Mutating a nanobody against a Cna B-type domain-containing protein

The target is a Cna B-type domain-containing protein from Lactobacillales.

Target sequence: SVSGTKTWDDNNNQDGIRPNSITVNLLADGQLIESKAVTQASEWKYQFTNLPKYKDGAVINYTVTEASVPNYTNTITGFNIKNSYTPEKTQVTVTKAWNDGNNQDGIRPSSIFVQLMKDGKAVEGQTLELSEANKWTGSFTDLDKKENGKAVNYTVQEMTKTEGYTVMINDTDKSNIVLTNTHTPTV

Starting nanobody, numbered sequentially and not by an antibody scheme: QLQLVETGGGLVKPGGSLRLSCVVSGFTIDDSSLAWVRQAPGKELEWVSSIINPLDKTYYEDSVKGRFTISTDNAKNTLYLQMSSLKPEDTAVYYCARVTGGNVRSVKSLGHWGQGTQVTVSS

Every structure and binding effect described here is computed; none is measured.

Mutant 1. Problem: The nanobody takes S32W and V104Q. S32, in CDR1, grazes target F113 and E129, while V104, in CDR3, rests on target G125, their backbones hydrogen-bonded. Is the pair harmful or helpful? Solution: Very harmful, the prediction says, so the starting design remains the incumbent. The mutant cannot be placed reliably on the target. Tryptophan may be too bulky, or glutamine a poor substitute for compact valine.

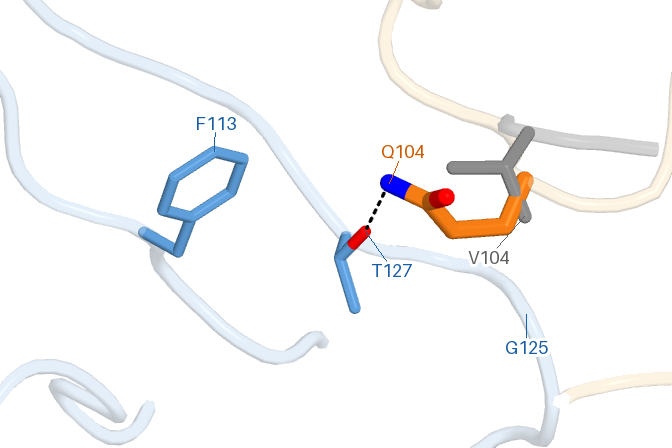
V104Q, with the old side chain in gray, the new one in orange, and target F113, G125 and T127 in blue. Each close-up shows one of several predicted models, with close polar atoms joined by dashes; the text follows the consensus of the predictions, so the two can differ.

Mutant 2. Problem: Consider P54M with K108Y. P54, in CDR2, lies against target F113, and K108, in CDR3, only brushes target D142. Are these mutations harmful or helpful to the complex? Solution: Harmful, with a large predicted loss, and both are dropped. No dependable binding arrangement emerges. Proline's closer contact makes its replacement the likelier cause, though the pairing leaves that open.

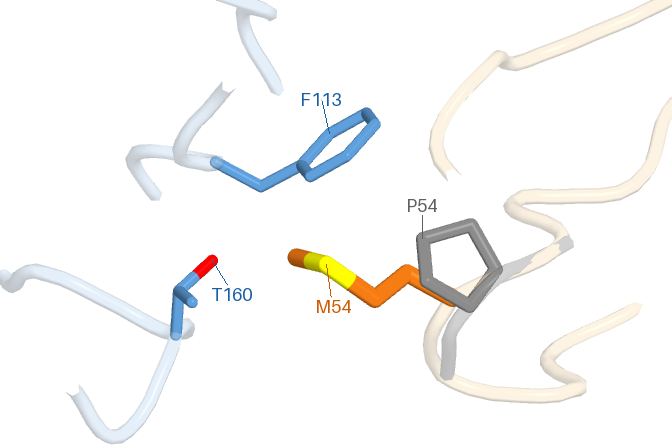
P54M, overlaid on the earlier design's pose, near target F113 and T160.

Mutant 3. Problem: G102, in CDR3, hydrogen-bonds backbone to backbone with target T127. Should G102Y be considered a gain-of-binding mutation? Solution: Yes, it is predicted to gain binding, and this mutant becomes the incumbent. Tyrosine keeps the backbone bond, packs against target Q126, L128, F140 and T141, and hydrogen-bonds to the side chain and backbone of T141. Covering surface that glycine cannot reach apparently outweighs the loss of a salt bridge between binder R98 and target E129.

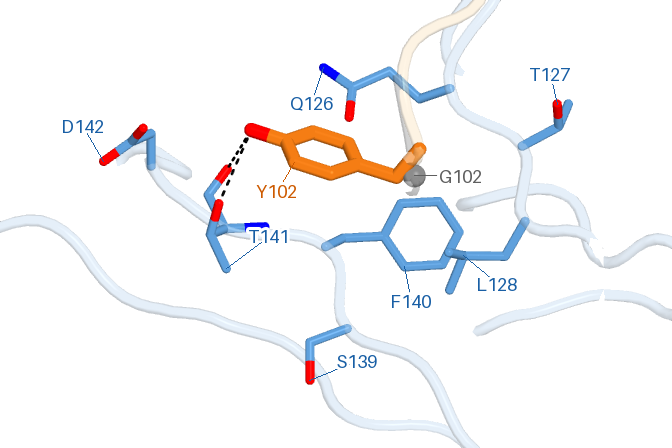
G102Y among target Q126, T127, L128, F140 and T141.

Mutant 4. Problem: S33F replaces a CDR1 serine that grazes target F113, and Y102G removes the ring lying against target Q126, L128, F140 and T141. Which bin fits: stronger binder, weaker binder, or no change? Solution: A much weaker binder, as modelled, so S33 and Y102 stay. No trustworthy complex is found. Since the starting design binds in the model with G102, the added bulk at 33 probably contributes.

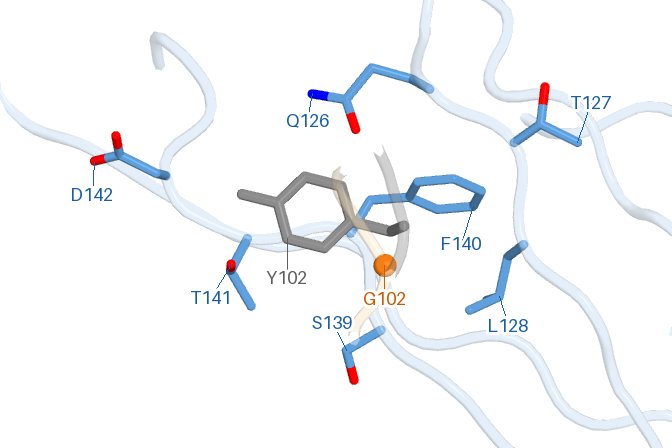
Y102G beside target Q126, L128, F140 and T141.

Mutant 5. Problem: P54F alone replaces the CDR2 proline resting on target F113. What is the call: keep, cut, or indifferent? Solution: Cut; predicted binding worsens sharply. Aromatic rings can stack, yet this mutant has no convincing placement. Proline's compact ring may suit the space, or its constrained backbone may hold the loop in shape.

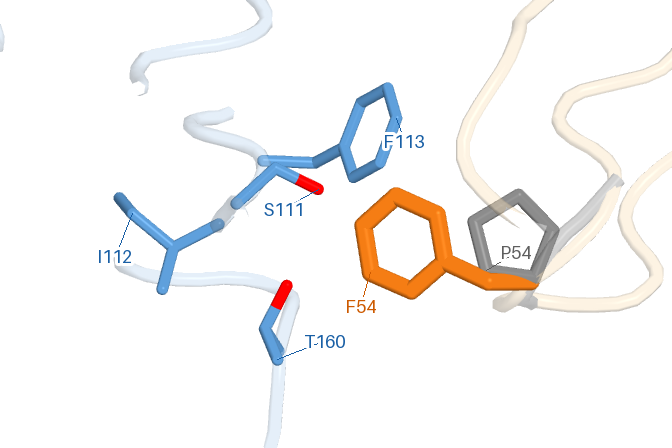
P54F, superimposed on the earlier design's pose, with target S111, I112, F113 and T160.

Mutant 6. Problem: K57, in CDR2, leans on target M159. Is K57L harmful or helpful? Solution: Harmful, according to the prediction, and lysine stays. Leucine makes only glancing contact with the methionine. Although lysine ends in a charge, its long hydrocarbon stem can pack against nonpolar groups, and the shorter, branched leucine seems to lack the reach.

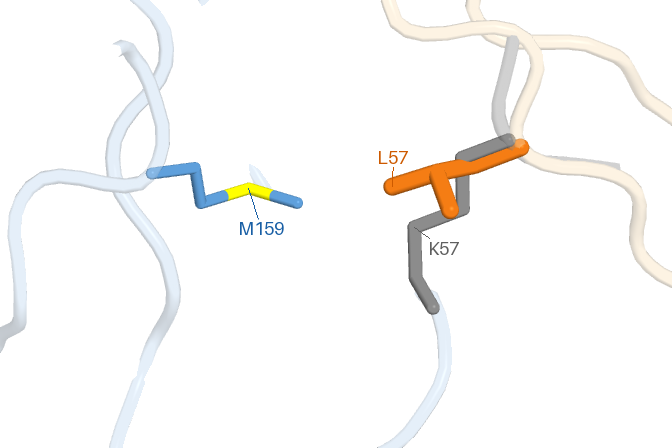
K57L next to target M159.

Mutant 7. Problem: Y102L and N103R change neighbors in CDR3. Y102 spans target Q126, L128 and F140 and hydrogen-bonds to T127 and T141, while N103 sits against target Q126. Is the pair harmful or helpful to the complex? Solution: Severely harmful to modelled binding, so the incumbent stands. The mutant's position on the target is uncertain. Leucine cannot make side-chain hydrogen bonds, which may matter, but the long, charged arginine could also be responsible.

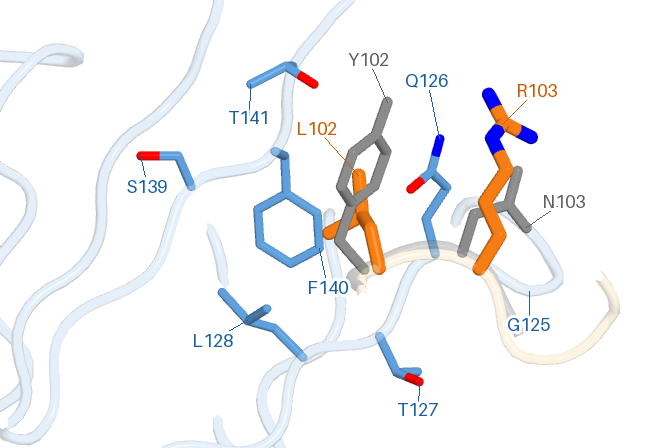
Y102L and N103R with target Q126, T127, F140 and T141.

Mutant 8. Problem: Y102R replaces the tyrosine bonded to target T141, and V104T puts a hydroxyl on the side chain covering target G125. Is this a gain-of-binding mutant? Solution: No, it is expected to lose binding heavily, and neither mutation is kept. There is no reliable structure to inspect. A charge near target L128 and F140 could be costly, as could added polarity at binder position 104.

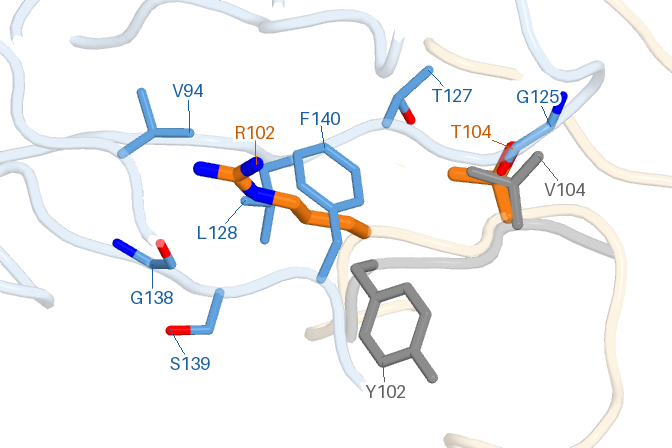
Y102R and V104T, laid over the earlier design's pose, near target G125, T127, L128 and F140.

Mutant 9. Problem: Take L55M with V104Y. In the incumbent, L55 of CDR2 contacts target F113 and M159, and V104 lies on target G125, bonded through the backbone. Stronger binder, weaker binder, or no change? Solution: Far weaker, by prediction, and the incumbent holds. No credible docking results. Tyrosine may crowd the closely paired backbones, although the more flexible methionine cannot be cleared of blame.

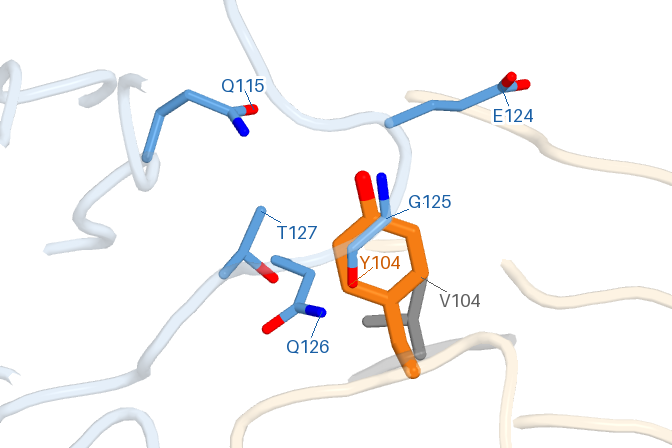
V104Y, set onto the earlier design's pose, with target Q115, E124, G125 and Q126.

Mutant 10. Problem: D31S comes with Y102Q. D31, in CDR1, hydrogen-bonds to target S110, while Y102 packs against target Q126, L128 and F140 and bonds to T127 and T141. Keep, cut, or indifferent? Solution: Keep; predicted binding improves, making this the incumbent. The backbone of S31 bonds to target S111. Q102 preserves the bonds to T127 and T141, packs against F140 and T141, and adds a hydrogen bond to Q126. Binder R98 also regains its salt bridge with target E129. Glutamine's amide, both donor and acceptor, plausibly suits these polar neighbors, but neither mutation can take sole credit.

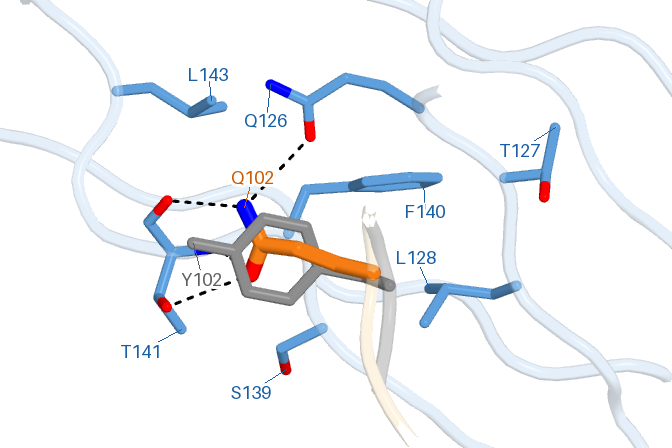
Y102Q among target Q126, T127, F140 and T141.

Mutant 11. Problem: D56N alters a CDR2 residue with no persistent target contact, and Q102G removes the side chain bonded to target Q126 and T141. Is the combination harmful or helpful? Solution: Harmful, as computed, so D56 and Q102 remain. N56 likewise finds no lasting partner, and G102 retains only the backbone bond to target T127. The missing glutamine contacts are the simplest explanation, though the charge change at 56 is not tested alone.

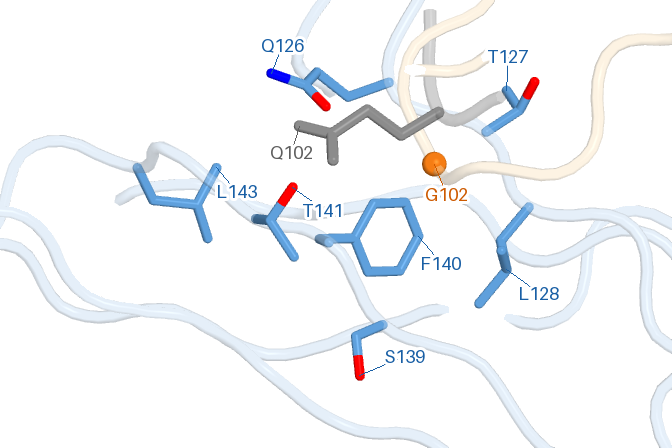
Q102G near target Q126, T127, F140 and T141.

Mutant 12. Problem: Q102A shortens that same glutamine, and R105N replaces a CDR3 arginine that lies along target E124 and G125, forming a salt bridge with E124. Are they harmful or helpful to the complex? Solution: Harmful in the model, and both are discarded. Alanine keeps the backbone bond to target T127 and touches L128 and F140, while asparagine merely skims E124 and G125. Nonpolar packing apparently cannot repay the lost hydrogen bonds and charge pairing together.

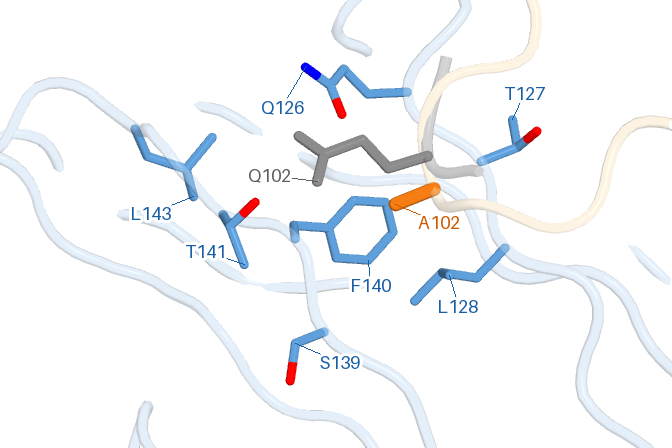
Q102A beside target T127, L128, F140 and T141.

Mutant 13. Problem: I52, in CDR2, nestles among target F113, T127 and M159. Should I52S count as a gain-of-binding mutation? Solution: No, predicted binding falls steeply, and isoleucine stays. The mutant has no well-defined place on the target. Small, polar serine probably leaves a gap in a largely hydrophobic patch that anchors the loop.

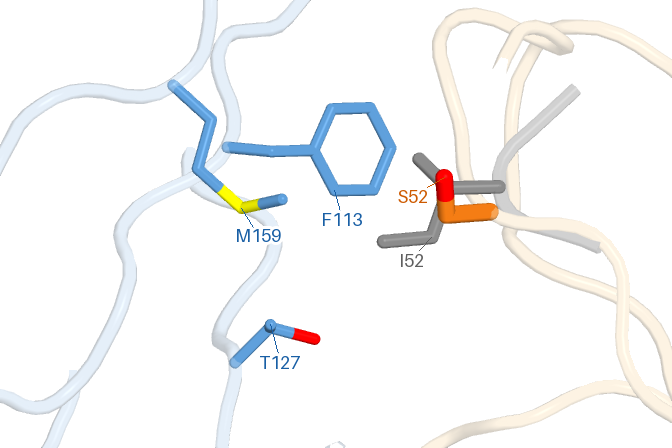
I52S, overlaid on the earlier design's pose, with target F113, T127 and M159.

Mutant 14. Problem: Y59L changes a CDR2 tyrosine resting on target E124 and G125, and G101R changes a CDR3 glycine that grazes target T127 and L128. Does this sort as stronger, weaker, or unchanged? Solution: Much weaker in predicted binding, so the incumbent is retained. The modelled complex is too uncertain to reveal why. Losing the broad ring could hurt, as could forcing arginine into a glycine's space.

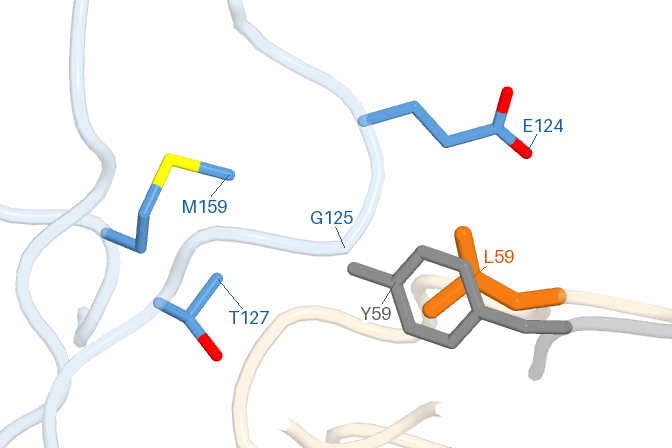
Y59L near target E124, G125, T127 and M159.

Mutant 15. Problem: R98, in CDR3, forms the salt bridge with target E129. What is the call on R98G: keep, cut, or indifferent? Solution: Cut; binding is expected to worsen. Glycine makes no sustained contact, and binder S31 also loses its backbone bond to target S111. The arginine seems to supply charge pairing and perhaps helps position CDR1.

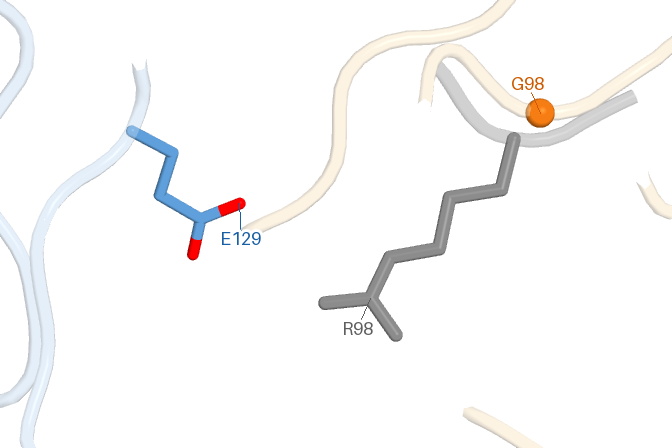
R98G opposite target E129.

Mutant 16. Problem: S31F is paired with N103G. S31 bonds through its backbone to target S111, and N103 packs against target Q126. Is the pair harmful or helpful? Solution: Harmful, the prediction suggests, and neither is adopted. F31 keeps the backbone bond but gains no packing. G103 no longer rests on Q126 and takes over the backbone bond to target T127 from Q102. That shift may reflect a less favorable seating of CDR3, though phenylalanine could contribute too.

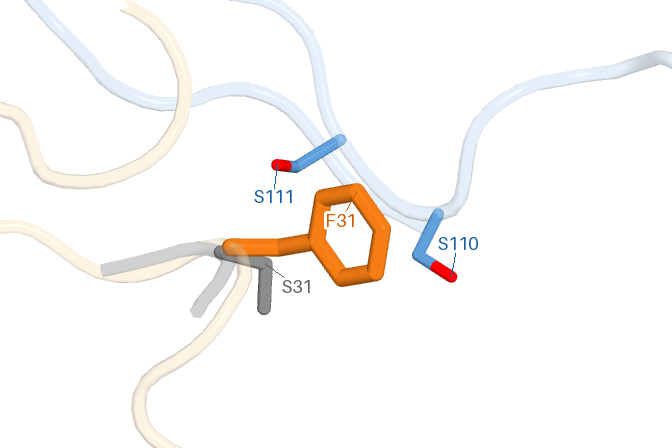
S31F alongside target S110 and S111.

The best design overall is mutant 10, which carries D31S and G102Q relative to the start. It is predicted to bind far better than the starting nanobody, with moderate confidence in the modelled interface.

Final sequence: QLQLVETGGGLVKPGGSLRLSCVVSGFTIDSSSLAWVRQAPGKELEWVSSIINPLDKTYYEDSVKGRFTISTDNAKNTLYLQMSSLKPEDTAVYYCARVTGQNVRSVKSLGHWGQGTQVTVSS

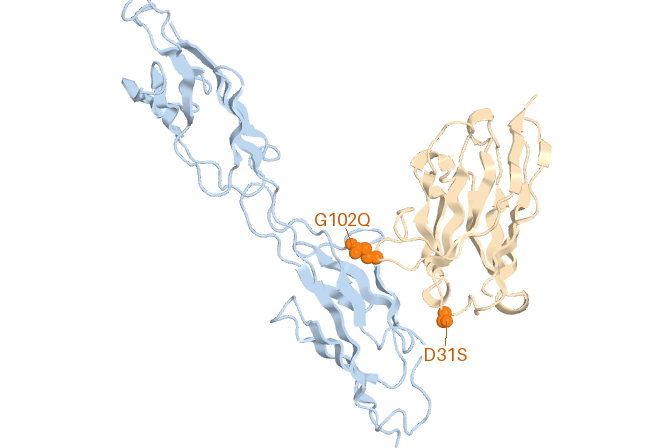
The whole final complex, with the target in pale blue, the binder in pale orange, and the side chains changed by D31S and G102Q as orange spheres.

What, then, does this target want? At target F113 and M159, the predictions favor closely fitted nonpolar packing from CDR2: a branched hydrophobic side chain at 52, compact proline at 54, and lysine's long reach at 57, with L55 alongside. They argue against serine at 52, phenylalanine at 54 and leucine at 57.

Along target G125 to T127, they favor backbone pairing with binder positions 104 and 102. Position 102 does best with a side chain that both packs against target F140 and hydrogen-bonds to T141, as tyrosine and glutamine do. The preferred combination is Q102 with S31, whose backbone meets target S111. Binder R98 and R105 supply positive charges for target E129 and E124, while binder Y59 and N103 cover the target stretch from E124 to Q126.

The predictions discourage removing the arginine at 98 or trimming 102 to glycine or alanine. They also counsel caution about replacing V104 or adding bulk at binder positions 32, 33 and 101, although the evidence for these positions comes only from paired mutations.